The target is a carrier domain-containing protein from Campylobacterales, possibly just one domain of it. The site is a largely helical surface where nonpolar side chains lie beside polar and acidic loop residues.

Target sequence: MTQHDFLAHIADAIQRDEPLTPDMPLDSIEEYDSLAIVSLIALFENLFAMQVSGNALHNCKSVSDIIALAQDKLEG

Starting binder, a nanobody: QLQLVESGGGLVQAGGSMRLSCAASRNIDDFALGWHRQAPGKQRELVAKIEGSRTRDADSVKGRFTISRDNTKNTVYLQMNSLKVEDTAVYYCAALDLSTFDVYWGQGTQVTVSS

Folding the sequences together gives this model.
């Protein structure tokens, strides 16, 4: 899947209606709360069969940091 | 090192109600808790979450499901009302340790809503 497709999956997982862009700071996103980490762990398992730690996600600062965790699985 | 065990699932008629419980193996004061579900052929999705006294439910269940917790019993609940066939899924309890960010999942309990 493409980066664009992955951004749509992230938005859906955190229940955000508006599109995400890679440069957005996570602390600017209302839907990205502490439990969003749990939803993203589930997303990485569902999409890529990847186990991502909660601490790795907690250390992300922008949407691009989340994308970087899946970089090996994305097209292009 | 937290174990979560869901219970209370089963078969229920559409329009009915059901209450799920999630028993934690130790104190949950410092955890954020949530319920997720996975329907056949679908991805796991958030249903409801609670952190401290603040709760939120997903749009797909808005107004029908209520999460609550009893920290003295180390238990999280999901009250499900006005059930629909589309609510048929395995329901999972999840916990996030707010100090370590470790995430724990239960094994799930099946909820089947028949028409």
């Amino acid at each position: 899947m493409t980066q664009h497709d992955f951004l749509a999956h992230i938005a859906d997982a955190i229940q955000r209606d508006e599109p995400l862009t890679p440069d957005m700071p996570l602390d600017s996103i209302e839907e990205y709360d502490s439990l969003a980490i749990v939803s993203l762990i589930a997303l990485f398992e569902n999409l890529f069969a990847m186990q991502v730690s909660g601490n790795a996600l907690h250390n992300c600062k922008s949407v691009s940091d989340i994308i970087a965790l899946a970089q090996d699985k994305l097209e292009g | 090192q937290l174990q979560l065990v869901e219970s209370g699932g089963g078969l229920v008629q559409a329009g009915g109600s059901m209450r799920l419980s999630c028993a934690a193996s130790r104190n949950i004061d410092d955890f954020a808790l949530g319920w997720h579900r996975q329907a056949p052929g679908k991805q796991r999705e958030l249903v409801a979450k609670i952190e401290g006294s603040r709760t939120r439910d997903a749009d797909s269940v808005k107004g029908r499901f209520t999460i609550s917790r009893d920290n003295t019993k180390n238990t999280v609940y999901l009250q499900m009302n006005s059930l629909k066939v589309e609510d048929t899924a395995v329901y999972y309890c999840a916990a996030l340790d707010l100090s370590t960010f470790d995430v724990y999942w239960g094994q799930g309990t099946q909820v089947t809503v028949s028409s």

Residues are numbered sequentially along each chain, not by an antibody scheme. All structures and changes in binding here are computed, and none has been checked by experiment. Each variant is built on the best design so far, called the current lead, and compared with it.

## Variant 1: L96I

Does L96I, in the binder's CDR3 loop, leave binding intact?

Result: Yes, and it is predicted to improve it. Leucine rests against target S34, while isoleucine also reaches L35, I37 and V38. Branching nearer the backbone seems to fit this helix better, although binder E51 loses its hydrogen bond to target S34. The swap is kept.

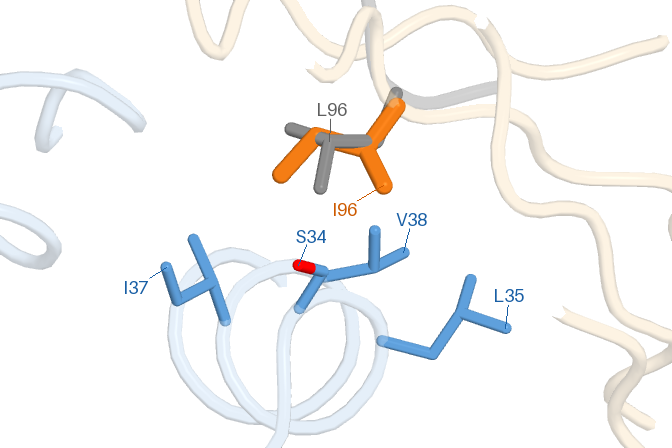
L96I beside target S34, L35, I37 and V38, with the old side chain gray, the new one orange and target residues blue. Only one of the repeated predictions is pictured each time, with dashes for its possible hydrogen bonds; the discussion ignores those that don't recur across predictions.

## Variant 2: I96Y

Does I96Y gain or lose affinity?

Result: It loses predicted affinity. Tyrosine keeps target S34, I37 and V38 but gives up L35, and a hydrogen bond from binder H36 to target S39 disappears. The ring may be too bulky here. I96 stays.

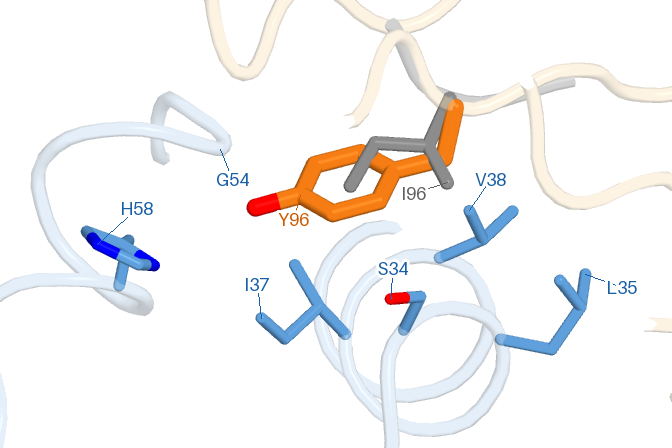
I96Y with target S34, L35, I37, V38, G54 and H58.

## Variant 3: I96N and L98Y

Do I96N and L98Y together weaken binding?

Result: Yes, sharply, by prediction. No reliable bound arrangement emerges, so the new contacts are unknown. Polar asparagine may suit the target's nonpolar patch poorly, but the swap at binder L98, which only grazes target S34, could contribute. Both are dropped.

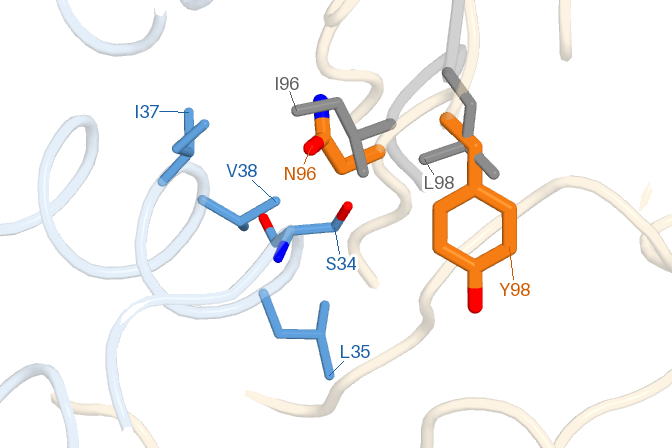
I96N and L98Y with target S34, L35, I37 and V38.

## Variant 4: I96T and T100H

Would I96T with T100H make the binder better?

Result: Probably not; it looks far worse in the model, which cannot place it with confidence. In the current lead, I96 covers the target helix and T100 just brushes target N55. Losing isoleucine is a plausible cause, though not isolated. Neither swap is kept.

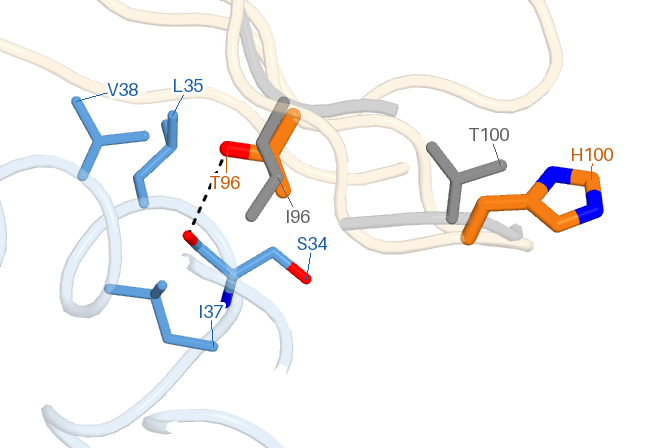
I96T and T100H with target S34, L35, I37 and V38.

## Variant 5: A32G and R56K

With A32G and R56K, does the binder become less sticky?

Result: No, it is predicted to become stickier. In CDR1, glycine gives up most of alanine's contact with target L35. In CDR2, lysine settles against target Q15, where arginine only skims Q15, E30 and E31. Binder H36 loses its bond to target S39. Either swap could explain the gain, and both carry forward.

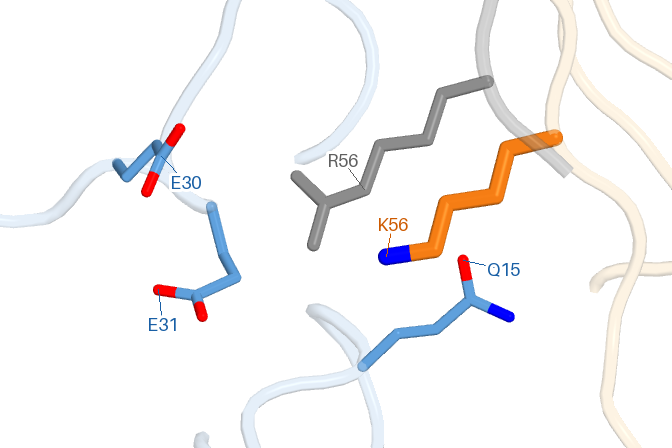
R56K with target Q15, E30 and E31.

## Variant 6: E51H and V103W

After E51H and V103W, does the binder bind more or less avidly?

Result: Much less avidly, the prediction suggests, with no dependable complex to inspect. Binder E51 sits near the like-charged target D33, so replacing it might ease repulsion. However, tryptophan may overfill the space that binder V103 occupies against target V38 and I41. Both swaps are discarded.

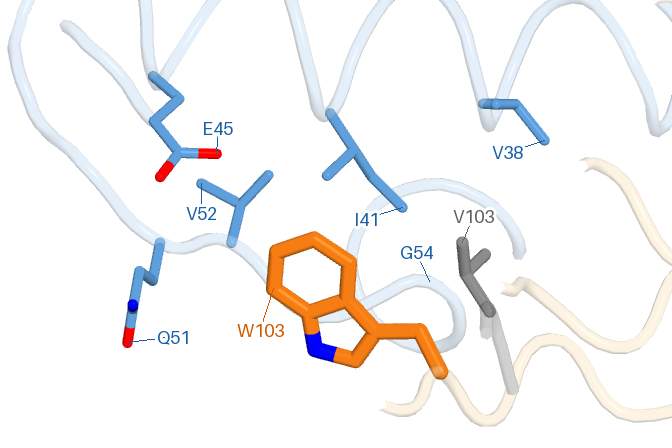
V103W with target V38, I41, E45, Q51, V52 and G54.

## Variant 7: K49R and F101S

Do K49R and F101S leave binding intact?

Result: No, they severely impair modelled binding. Arginine retains lysine's salt bridge to target D33 and contact with L35, adding hydrogen bonds to Q15 and the I14 backbone. Serine, replacing a ring that rests on target H58, touches G54 and hydrogen-bonds to H58. Binder K56 leaves target Q15. The extra polar bonds may not repay the lost aromatic surface, and the current lead stands.

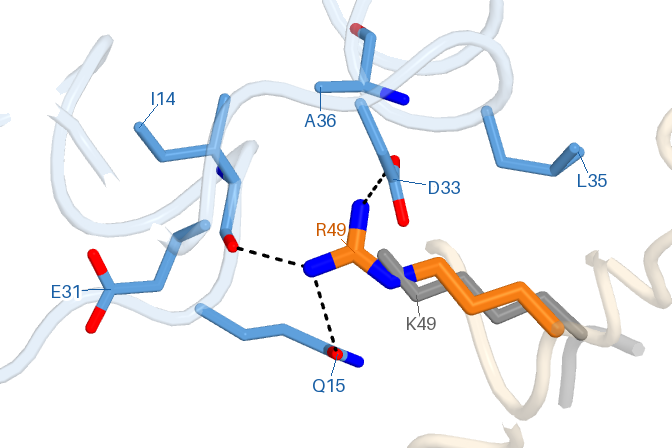
K49R with target I14, Q15, D33 and L35.

## Variant 8: F31Y

Does F31Y gain or lose affinity?

Result: Neither; computed affinity is about the same. Neither ring at this CDR1 position makes lasting contact with the target, so the added hydroxyl presumably has little to do. F31 stays.

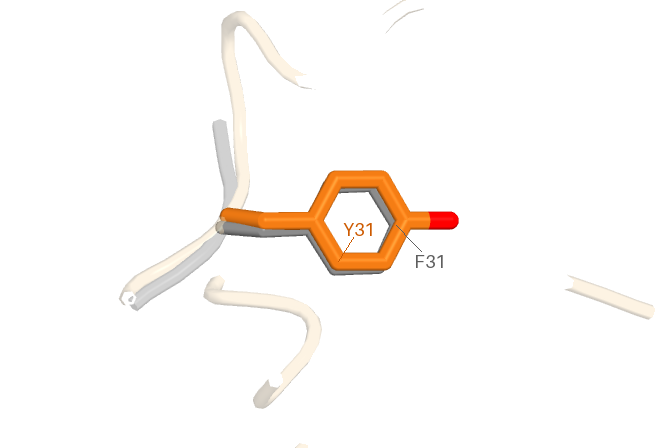
F31Y, with no target residue near enough to draw.

## Variant 9: F101V

Does F101V weaken binding?

Result: Yes, it is predicted to. Valine touches target G54 as well as H58, phenylalanine's partner. Yet a small branched group probably cannot match a broad ring against histidine: more neighbours need not mean better packing. F101 stays.

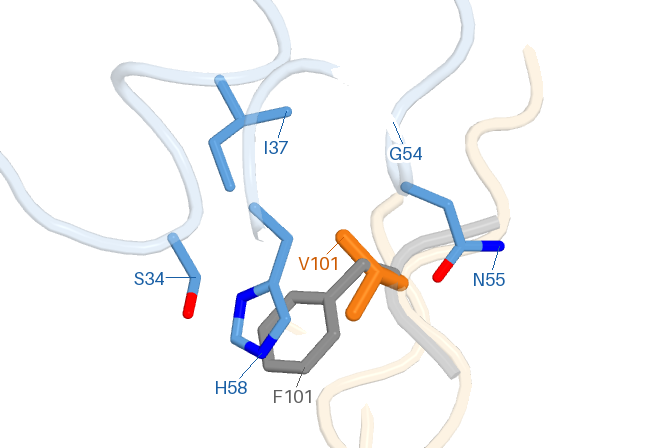
F101V with target S34, I37, G54, N55 and H58.

## Variant 10: G32L and L33I

Would G32L with L33I make the binder better?

Result: Probably not; predicted binding looks worse. Glycine scarcely meets target L35, whereas leucine presses on S34 and L35. Binder position 33 remains at the fringe of L35. Added bulk may crowd CDR1, and both swaps are set aside.

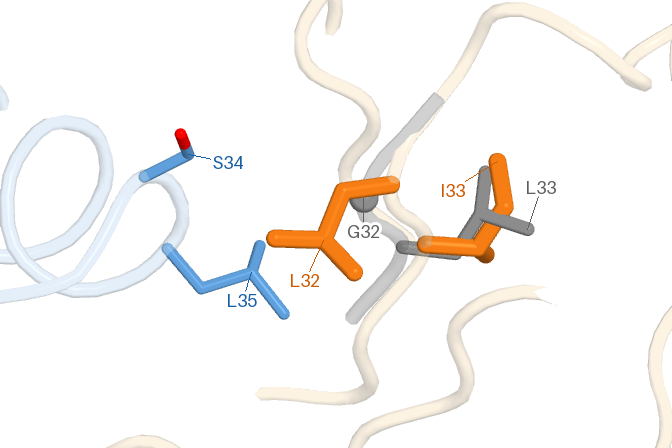
G32L and L33I with target S34 and L35.

## Variant 11: I96V and L98Y

With I96V and L98Y, does the binder become less sticky?

Result: Yes, far less sticky in the model. Valine, one carbon smaller, no longer reaches target I37, while tyrosine firms up a glancing contact with S34. Binder K56 also loses target Q15. The shorter reach may matter, but so may the tyrosine. Neither is retained.

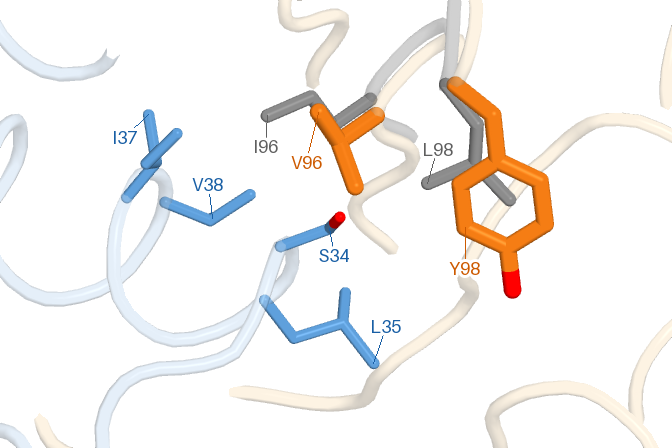
I96V and L98Y with target S34, L35, I37 and V38.

## Variant 12: L33N and I50F

After L33N and I50F, does the binder bind more or less avidly?

Result: More avidly, by prediction. Both positions only graze target L35, before and after, so the effect is probably indirect. Binder H36 gains packing on target V38 and a hydrogen bond to S39, and the backbone of binder L46 bonds to target Q15. Meanwhile, binder R44 loses its backbone bond to target N46, and binder K56 leaves Q15. The framework may sit more favorably, and this becomes the current lead.

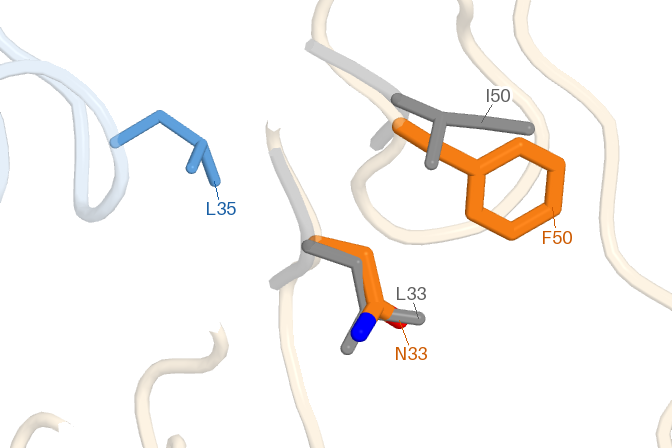
L33N and I50F with target L35.

## Variant 13: D29I and D57A

Do D29I and D57A leave binding intact?

Result: No, predicted binding falls steeply. Neither position holds a target contact before or after, but binder H36 loses target V38 and S39, and binder L46 loses target Q15. The aspartates may help shape their loops, so losing them could act at a distance. Both remain.

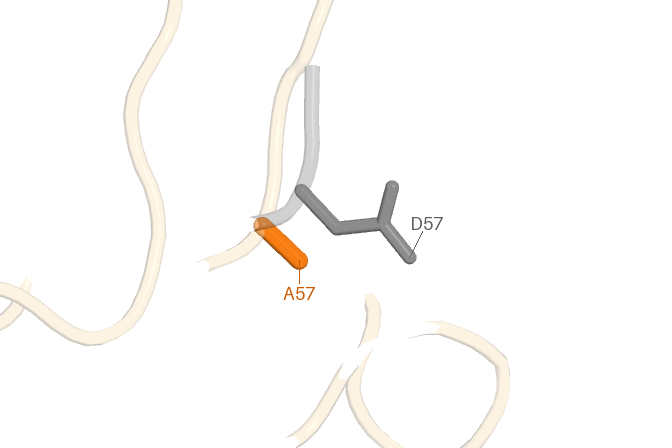
D57A, with no target residue near enough to draw.

## Variant 14: E51M

Does E51M gain or lose affinity?

Result: It loses affinity in the calculation. In the current lead, glutamate hydrogen-bonds to target S34 and leans on L35, while methionine merely brushes D33. Those contacts apparently outweigh any repulsion from D33. E51 stays.

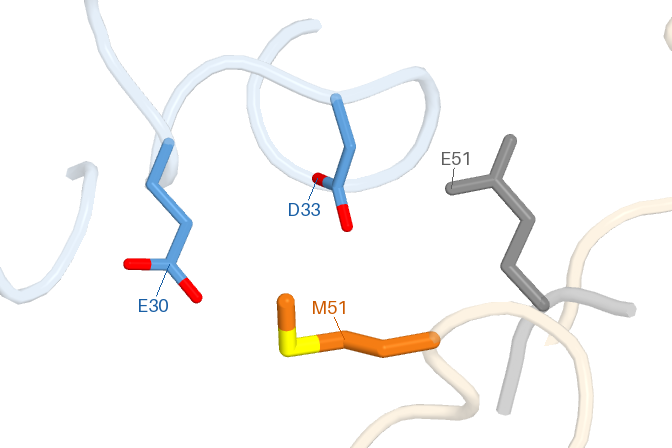
E51M with target E30 and D33, the old binder overlaid on the new pose.

## Variant 15: D57S and S99Y

Do D57S and S99Y weaken binding?

Result: Yes, the prediction says so. Neither position engages the target steadily in either form, and binder E51 even gains contacts with target S34. The contacts do not explain this loss. The current lead stands.

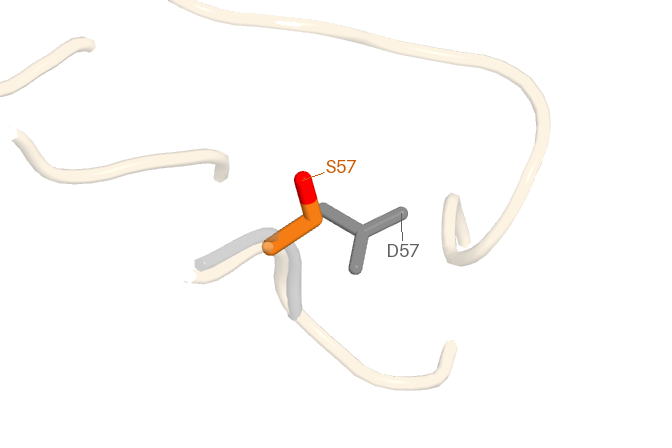
D57S, with no target residue near enough to draw.

## Variant 16: A94V and I96V

Would A94V with I96V make the binder better?

Result: Probably not; modelled binding looks much worse. Binder V94 meets target V38 more fully than alanine does, but V96 loses I37 and V38, keeping only S34. Binder H36 and W105 lose target S39 and A42, respectively. The new packing seems a poor trade, and neither swap is kept.

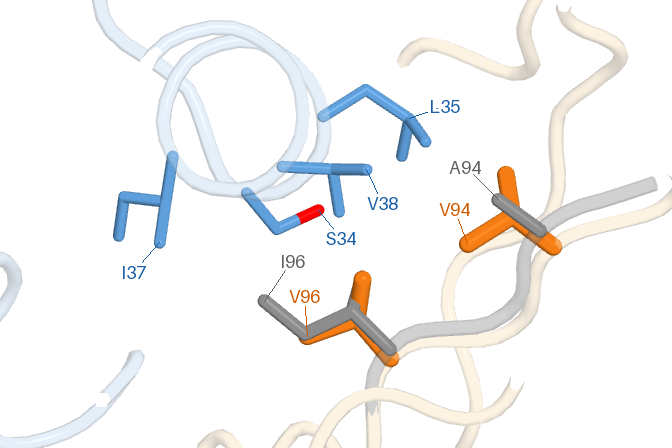
I96V and A94V with target S34, L35, I37 and V38.

## Variant 17: I96L and T100H

With I96L and T100H, does the binder become less sticky?

Result: Yes, it is expected to be much less sticky. Leucine touches target S34 and L35 but misses I37 and V38, while histidine, like threonine, hardly reaches N55. Binder H36 and L46 lose their hydrogen bonds to the target. This fits a preference for isoleucine, though T100H may contribute. Both are dropped.

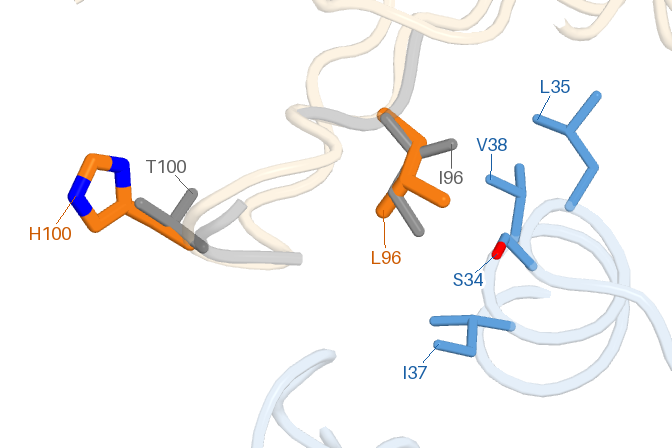
I96L and T100H with target S34, L35, I37 and V38.

## Variant 18: K49R and I96T

After K49R and I96T, does the binder bind more or less avidly?

Result: Far less avidly, according to the model. Arginine preserves contacts with target D33 and L35 and adds a bond to the I14 backbone. Threonine bonds to the target S34 backbone but abandons I37 and V38. Again, new hydrogen bonds seem not to replace nonpolar packing. The current lead stands.

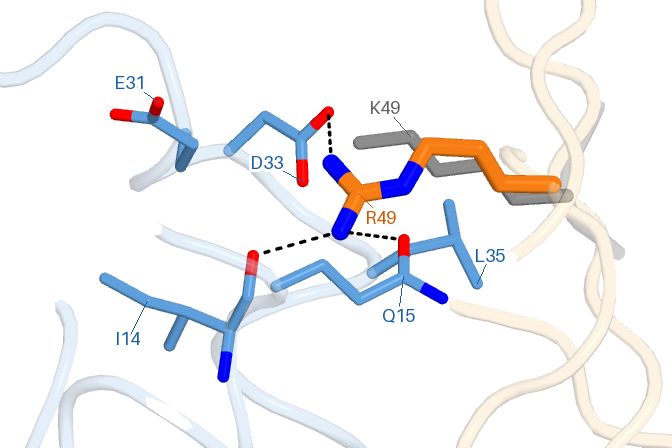
K49R with target I14, Q15, E31, D33 and L35.

## What this target wants

The best design carries A32G, L33N, I50F, R56K and L96I. It is predicted to bind far better than the starting nanobody, with a confidently modelled interface.

Final sequence: QLQLVESGGGLVQAGGSMRLSCAASRNIDDFGNGWHRQAPGKQRELVAKFEGSRTKDADSVKGRFTISRDNTKNTVYLQMNSLKVEDTAVYYCAAIDLSTFDVYWGQGTQVTVSS

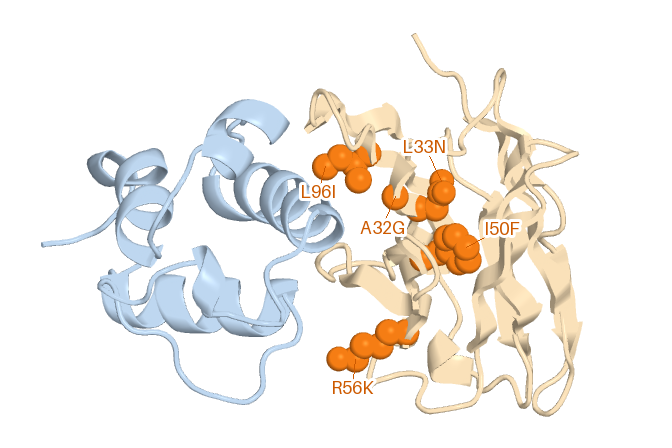
The final complex, with the target pale blue, the binder pale orange and side chains that differ from the start as orange spheres.

The predictions favor a closely fitted nonpolar centre: binder I96 against target S34, I37 and V38, and aromatic F101 against target G54 and H58. Isoleucine outperforms leucine and tyrosine in single swaps, as phenylalanine does valine. Compact binder V103 covers target V38 and I41, and binder W105 covers V38 and A42.

Around that centre, the favored design uses polar partners. Binder K49 pairs with target D33, while binder E51, H36 and the L46 backbone hydrogen-bond to target S34, S39 and Q15, respectively. Binder G32 with K56, and N33 with F50, are supported only as pairs.

The predictions argue against replacing binder I96, F101 or E51. Less certainly, since the swaps come in pairs, they also disfavor extra bulk at binder positions 32 and 103, arginine at 49, and removing D57.